Designing a nanobody against a bacterial DUF5615 domain-containing protein

The target, a DUF5615 domain-containing protein: MKILLDECIDRRLAGEIAGHDVKTVEDMRWKGVRNGRLLSLCEKEFDVFITVDQNLPHQQNLAALNIAVLILAAPTNKLSDLKRLVPMILAELPIAKRGRATTIKYP

The starting nanobody, numbered sequentially rather than by an antibody scheme: QLQLVESGGGLVQAGGSLRLSCTASGSLRAAGWFRQGPGKEREFVAVISYDGRITYYVDSVKGRFTISRDNAKNTLYLQMNSLKSEDTAVYYCAALDLDDPQEMYWGKGTRVTVSS

Modelled complex:
Amino acid sequence: MKILLDECIDRRLAGEIAGHDVKTVEDMRWKGVRNGRLLSLCEKEFDVFITVDQNLPHQQNLAALNIAVLILAAPTNKLSDLKRLVPMILAELPIAKRGRATTIKYP
Amino acid sequence: QLQLVESGGGLVQAGGSLRLSCTASGSLRAAGWFRQGPGKEREFVAVISYDGRITYYVDSVKGRFTISRDNAKNTLYLQMNSLKSEDTAVYYCAALDLDDPQEMYWGKGTRVTVSS
Repeated sequence: MKILLDECIDRRLAGEIAGHDVKTVEDMRWKGVRNGRLLSLCEKEFDVFITVDQNLPHQQNLAALNIAVLILAAPTNKLSDLKRLVPMILAELPIAKRGRATTIKYP
Repeated sequence: QLQLVESGGGLVQAGGSLRLSCTASGSLRAAGWFRQGPGKEREFVAVISYDGRITYYVDSVKGRFTISRDNAKNTLYLQMNSLKSEDTAVYYCAALDLDDPQEMYWGKGTRVTVSS
């Protein structure tokens, strides 16, 4: 699948998501683009958007977008915490639903 | 709210086997097992995709543990063979709700103690 990592996510997480085409916002040169426009650009080229922004579903009409959103919620946003979620990310990716957000949480 | 209840924990001698079950109040998407040993952080053990085709294991349990699921029974399993003392932990079931994937849900855990 084609996956975009939000700019606040450590780019090294891309290497942890094996078997997928993973790009960062920086790779696409979309750094600083506001969420509404970012999602519009993302849905044209990507299948999944991964972010740590838990407010995104409350601020954006995801149902109108052709993109699946995964929200990562860990104790910190450091790579060491986020990489613990990678097994659940990989298991969810095949059935992630476009126009919805799924929160993957590590307490 | 999805409810997850683990069972099958207990005391077992090293080299022994246990089978853990996690029964859910509804249908599961991606689901897995995590564990927390004494004085340690909760760690990933195994995960399985909705259709059972994709599985991942932490390296320390590969070849010894097998995750499986029965979607008709809303149940997740962990077969644990060749148990070692370092497998002593509280084992937690975690899953996404098939019908409402807004949040992961966690069970209360089942204790596994491996004695030498």

Every complex we discuss is a computed model, and every binding outcome is a prediction, not a measurement.

1. Our first template is the starting nanobody, and we mutate V to I at position 47 and I to W at position 54. V47 rests on the target's helical P87, M88 and A91, while I54 grazes its L90 and P94. The predicted verdict is a loss. The variant has no reliable placement on the target; perhaps the added bulk crowds the helix. We keep the template.

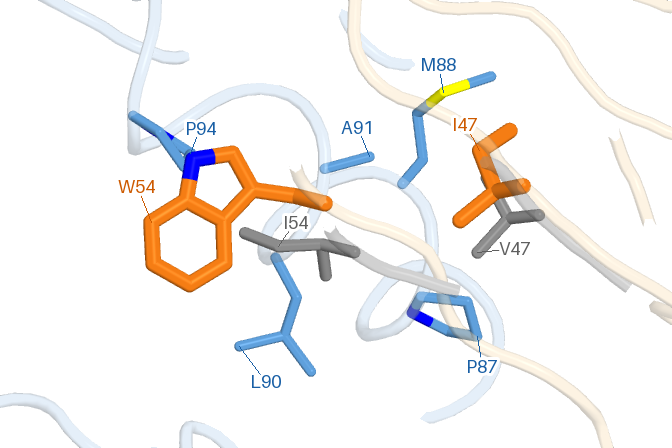
Mutations V to I at 47 and I to W at 54, with old side chains gray, new ones orange, and target P87, M88, L90, A91 and P94 blue. Here and below, any dashes link polar atoms that lie close in one sampled model; the discussion ignores those that don't recur across predictions.

2. Next come R to Y at position 29 and E to H at position 103. R29 forms a salt bridge with target E92, lies against target I95 and hydrogen-bonds to its backbone; E103 pairs with target K105. Put simply, this binder is predicted to stick less tightly. Its position is uncertain, so no new contacts tell us which mutation is responsible.

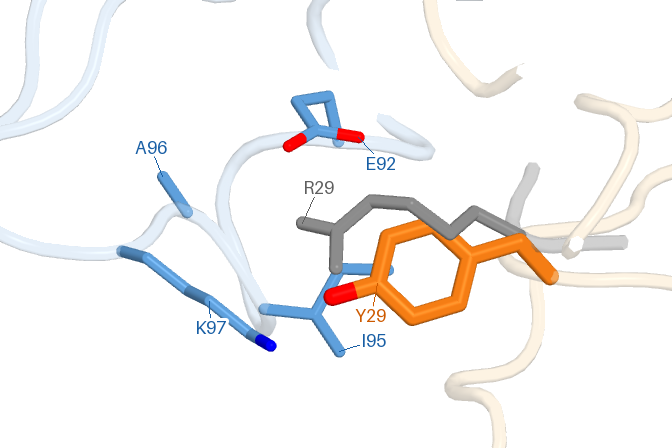
R to Y at position 29, beside target E92, I95 and K97.

3. We change A to H at position 30 and E to Q at position 103. A30 nestles against target A91 and E92, and E103 has its salt bridge to target K105. Under this variant, interaction is expected to be disfavoured. No dependable complex emerges, and a histidine ring may simply need more room than alanine's methyl group.

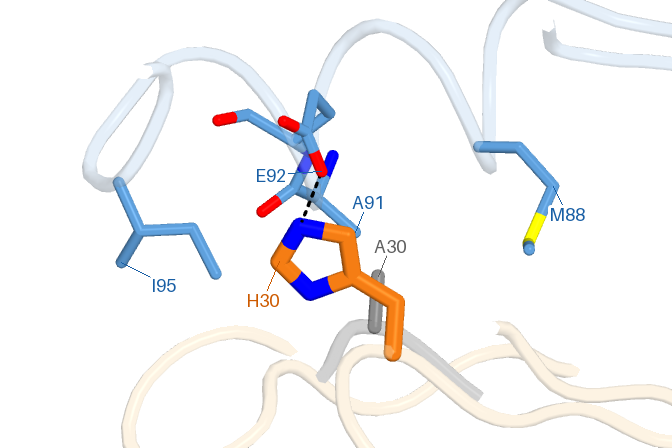
A to H at position 30, with target M88, A91, E92 and I95.

4. Here R to Y at position 29 accompanies L to F at position 96. R29 engages target E92 and I95, while L96 touches target M88, E92 and T102. When we examine predicted binding, the result is a loss relative to the template. The new contacts are unresolved, but either rigid ring could fit poorly where a more flexible chain sits.

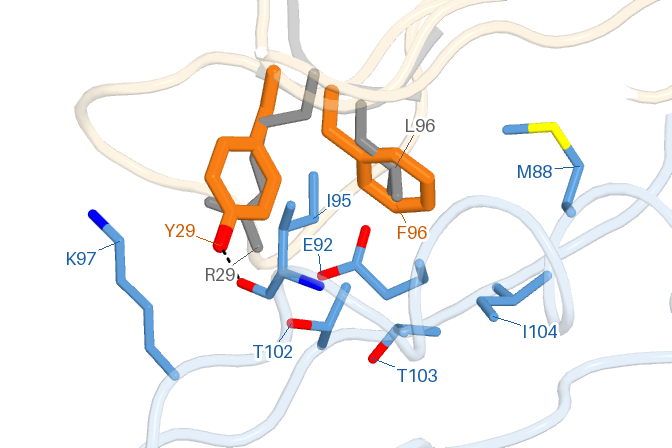
L to F at 96 and R to Y at 29, near target M88, E92, I95 and T102.

5. Now take V to Y at position 47 and P to S at position 101. V47 sits on the target helix; P101 touches target T102 and shares a backbone hydrogen bond with target T103, in a strand. With these mutations in place, the binder is predicted to underperform the template. It settles into no clear arrangement. Tyrosine may be too large, or serine may loosen the binder's loop.

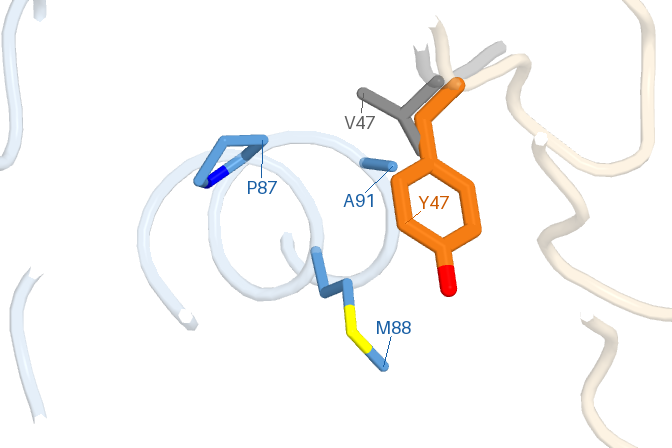
V to Y at position 47, facing target P87, M88 and A91.

6. This variant combines R to W at position 29, Y to I at position 56 and Q to S at position 102. On the target, R29 meets E92 and I95, Y56 covers L90, and Q102 hydrogen-bonds to T103. The trio yields a binder expected to grip less firmly. Without a trustworthy model, we can only suspect tryptophan's bulk or the loss of tyrosine's broad face.

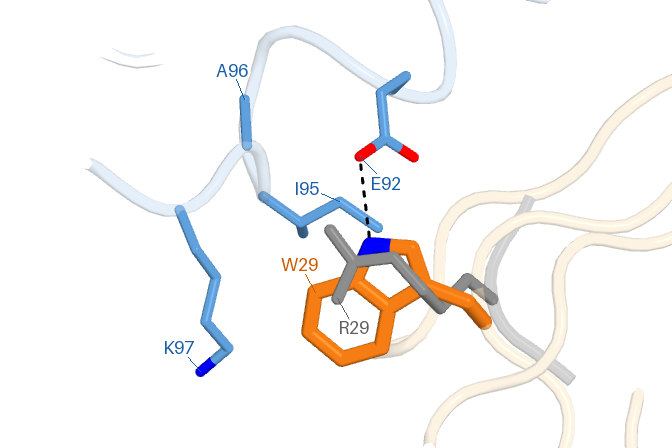
R to W at position 29, near target E92, I95 and K97.

7. Consider V to I at position 47, Y to V at position 56 and P to V at position 101. V47 and Y56 lie on the target helix, and P101 on its strand. The computed verdict is a loss. The binding geometry is undetermined. All three replacements are hydrophobic, which suggests that shape matters as well as greasiness.

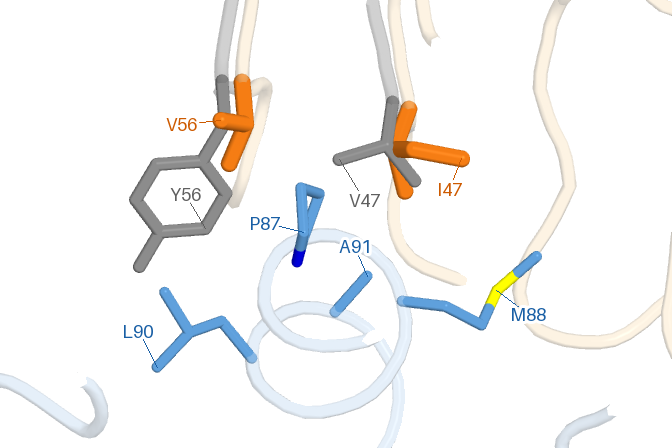
V to I at 47 and Y to V at 56, with target P87, M88, L90 and A91.

8. We pair R to M at position 29 with A to H at position 30. Between them, the original residues contact target A91, E92 and I95. In plain terms, the modelled binder sticks less tightly. It cannot be placed reliably, and crowding by histidine is again plausible, though that mutation is not tested alone.

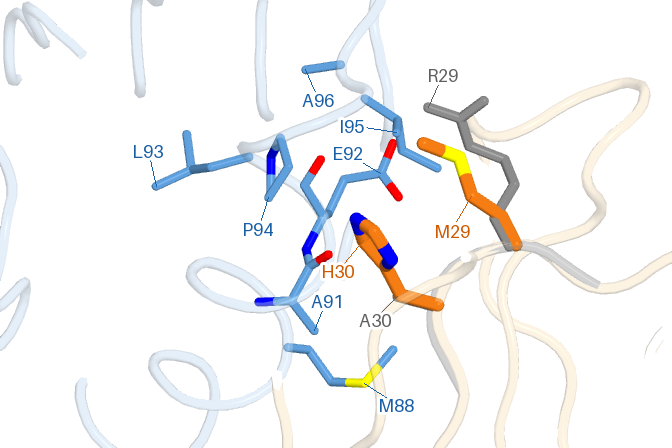
A to H at 30 and R to M at 29, laid onto the template's pose near target A91, E92 and I95.

9. The mutations are L to Y at position 96, Q to N at position 102 and E to T at position 103. L96 spans the target's helix and strand, while Q102 and E103 engage its T103 and K105. Under this variant, the predicted interaction is disfavoured. We have no firm new contacts, but tyrosine's size and hydroxyl may suit the space beside target M88 poorly.

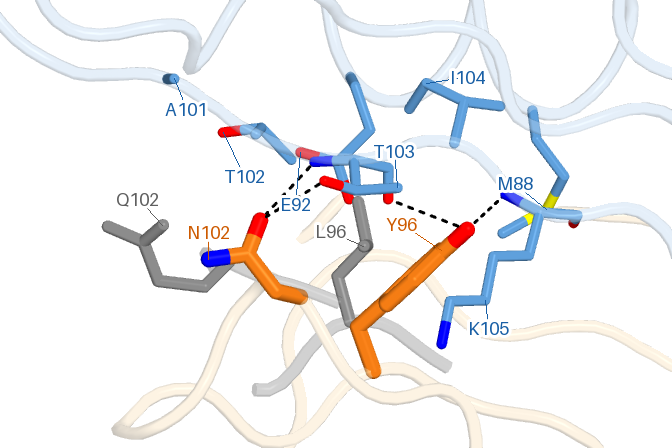
L to Y at 96 and Q to N at 102, with target M88, E92, T102 and T103.

10. Next we make A to W at position 31 and V to I at position 47. A31 only brushes target M88, which V47 also contacts. Looking at computed binding, we find a loss against the template. No convincing complex forms; the light contact at position 31 need not mean there is room for tryptophan.

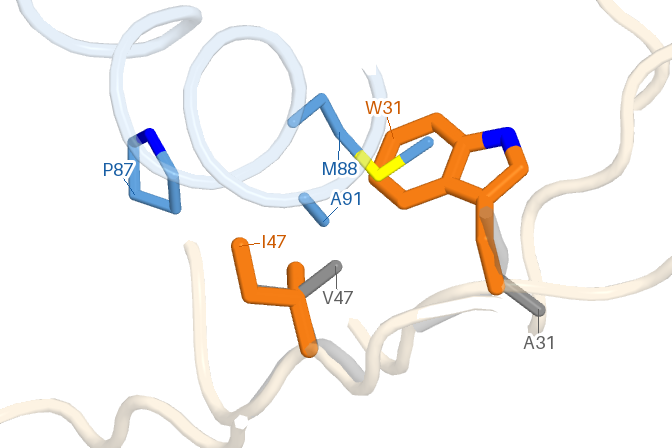
V to I at 47 and A to W at 31, overlaid on the template's pose beside target P87, M88 and A91.

11. Take A to F at position 31, L to M at position 96 and P to T at position 101. A31 skims target M88, L96 presses against it, and P101 meets target T102 and T103. With these in place, the binder is expected to underperform the template. Its orientation is unclear; crowding near that methionine or a looser loop could contribute.

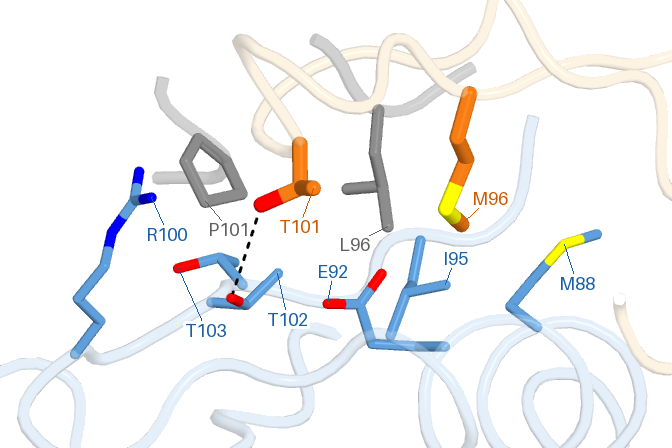
P to T at 101 and L to M at 96, near target M88, E92, T102 and T103.

12. We try R to Y at position 29, I to L at position 54 and Y to F at position 56. R29 pairs with target E92, I54 grazes target L90 and P94, and Y56 leans on that same L90. This yields a binder predicted to grip less firmly, with no settled placement. Two mutations are conservative, so suspicion falls on Y29, without proof.

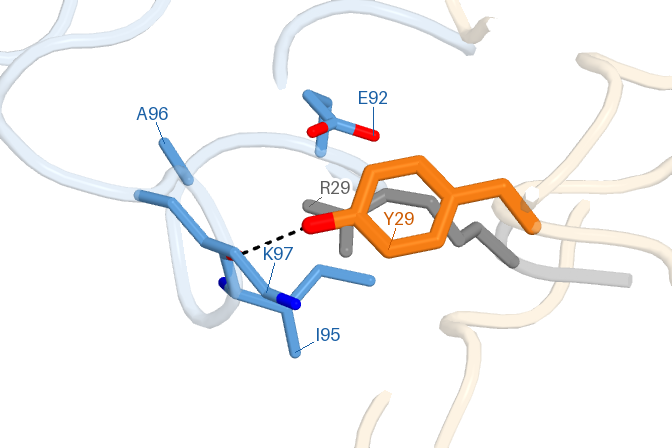
R to Y at position 29, with target E92, I95, A96 and K97.

13. Still on the starting template, we make I to L at position 54, D to W at position 100 and E to S at position 103. I54 brushes target L90 and P94, D100 has no lasting contact, and E103 pairs with target K105. The predicted verdict is a gain, and this becomes the template. L54 keeps the same light contacts, W100 grazes target R100, and S103 skims target T103, without the salt bridge. Elsewhere, binder Y56 reaches target A91 as V47 leaves it, and binder W106 hydrogen-bonds to the target's K105 backbone. The benefit may come from this resettling, but we cannot credit any one mutation.

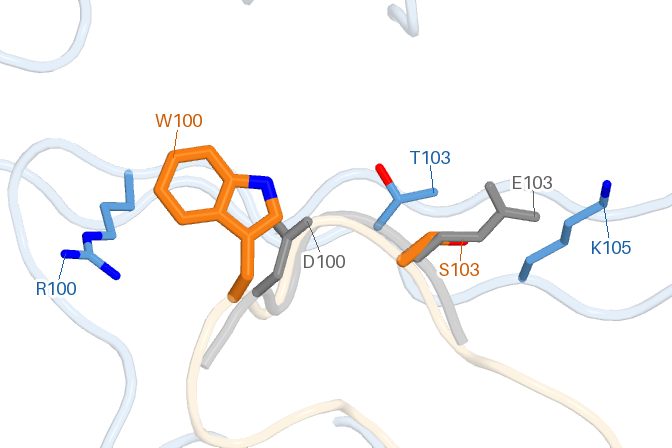
E to S at 103 and D to W at 100, with target R100, T103 and K105.

14. On the new template, we introduce A to Y at position 30 and D to Y at position 99. A30 sits against target A91 and E92, while D99 just reaches target R100. Put simply, the binder is predicted to stick far less tightly, so we keep neither mutation. No reliable complex appears. As with histidine, a large ring at position 30 probably collides with the helix, although Y99 may contribute.

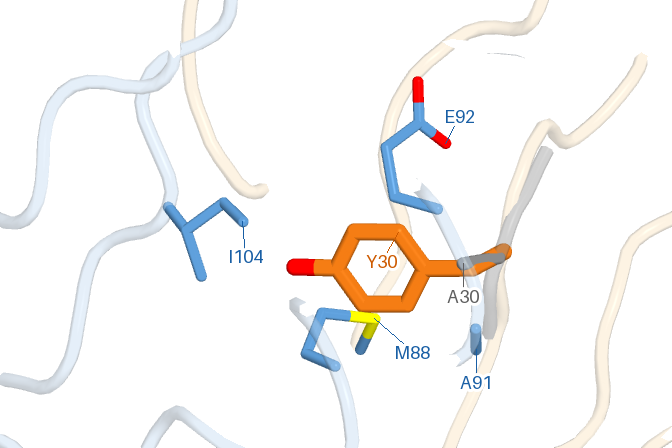
A to Y at position 30, laid onto the template's pose near target M88, A91, E92 and I104.

15. Now we make Q to S at position 102 and S to E at position 103. Q102 hydrogen-bonds through its backbone to target T103, which S103 touches lightly. Under this variant, interaction is predicted to be favoured, and both mutations enter the template. S102 forms backbone hydrogen bonds with target A101 and T103 and rests on target T102. Binder W100 and P101 settle against target R100 and A101, respectively. E103 only grazes target T103 and does not recover its salt bridge, so longer strand pairing seems the likelier explanation. The same serine appears in variant 6, a reminder that a losing combination does not condemn each member.

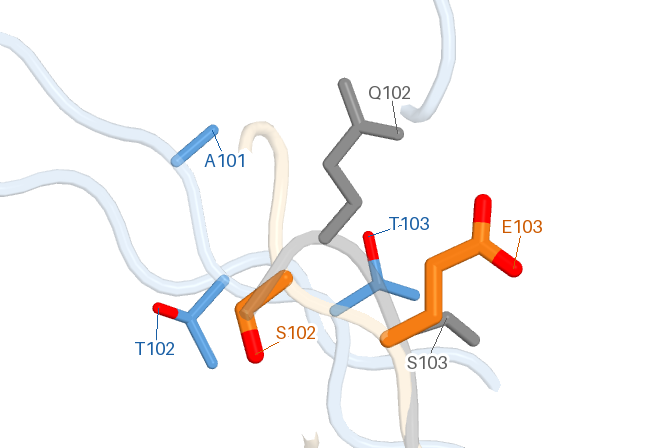
Q to S at 102 and S to E at 103, along target A101, T102 and T103.

16. We mutate R to G at position 29 and A to P at position 30. In this template, R29 pairs with target E92, touches target I95 and hydrogen-bonds to target T102; A30 meets target A91 and E92. When we examine predicted binding, the result is a gain, and we keep both. G29 makes no stable contact, while P30 covers target A91, E92 and I95. Binder E41 adds packing against target R84, while binder Y50 and L54 lose target I95 and P94, respectively. Compact proline may fit this surface, with glycine giving the backbone freedom to accommodate it. Arginine's salt bridge appears dispensable in this pairing.

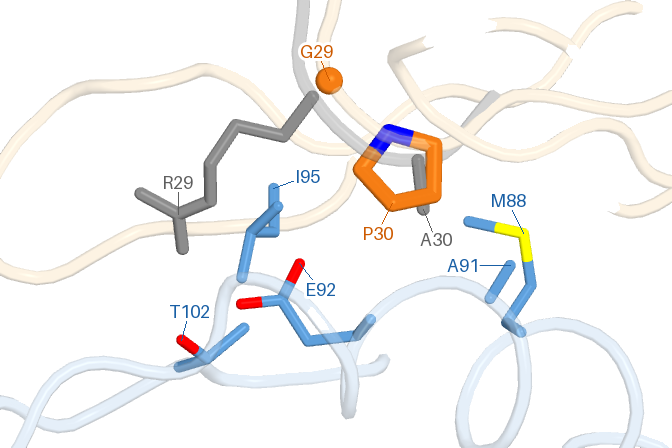
A to P at 30 and R to G at 29, with target A91, E92, I95 and T102.

Variant 16 is the best design overall, with a confidently modelled interface and far better predicted binding than the start. It carries G29, P30, L54, W100 and S102, with position 103 back to its original glutamate.

The final sequence: QLQLVESGGGLVQAGGSLRLSCTASGSLGPAGWFRQGPGKEREFVAVISYDGRLTYYVDSVKGRFTISRDNAKNTLYLQMNSLKSEDTAVYYCAALDLDWPSEMYWGKGTRVTVSS

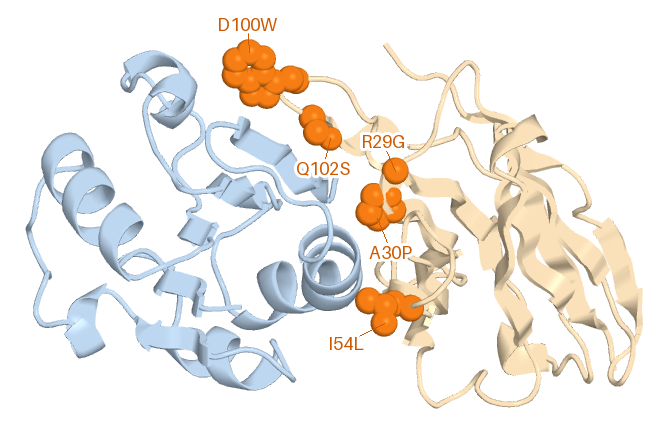
The whole final complex, with the target pale blue, the binder pale orange and side chains that differ from the start as orange spheres.

So what does this target want? On its helical face, from P87 to E92, the predictions favour closely fitted, mostly nonpolar binder residues: compact proline at 30, valine at 47, aromatics at 44 and 56, and leucine at 96, which reaches across to the strand.

Along that strand, they favour backbone pairing through binder S102 and M104, with the methionine also lying against target M88, I104 and K105. Binder aromatics cover the ends: W100 meets target A63 and R100, while F34 and W106 meet target Y106. Binder E41 retains a salt bridge to target R84, though its value is untested, and the original bridges from positions 29 and 103 appear unnecessary.

The predictions argue against large rings at binder position 30 and, more tentatively, against aromatics at 29, extra bulk at 31, 47 or 96, and replacing Y56 or P101. Since every variant combines mutations, these remain inferences. Overall, the models favour a snug fit on the helix and extended backbone pairing along the strand.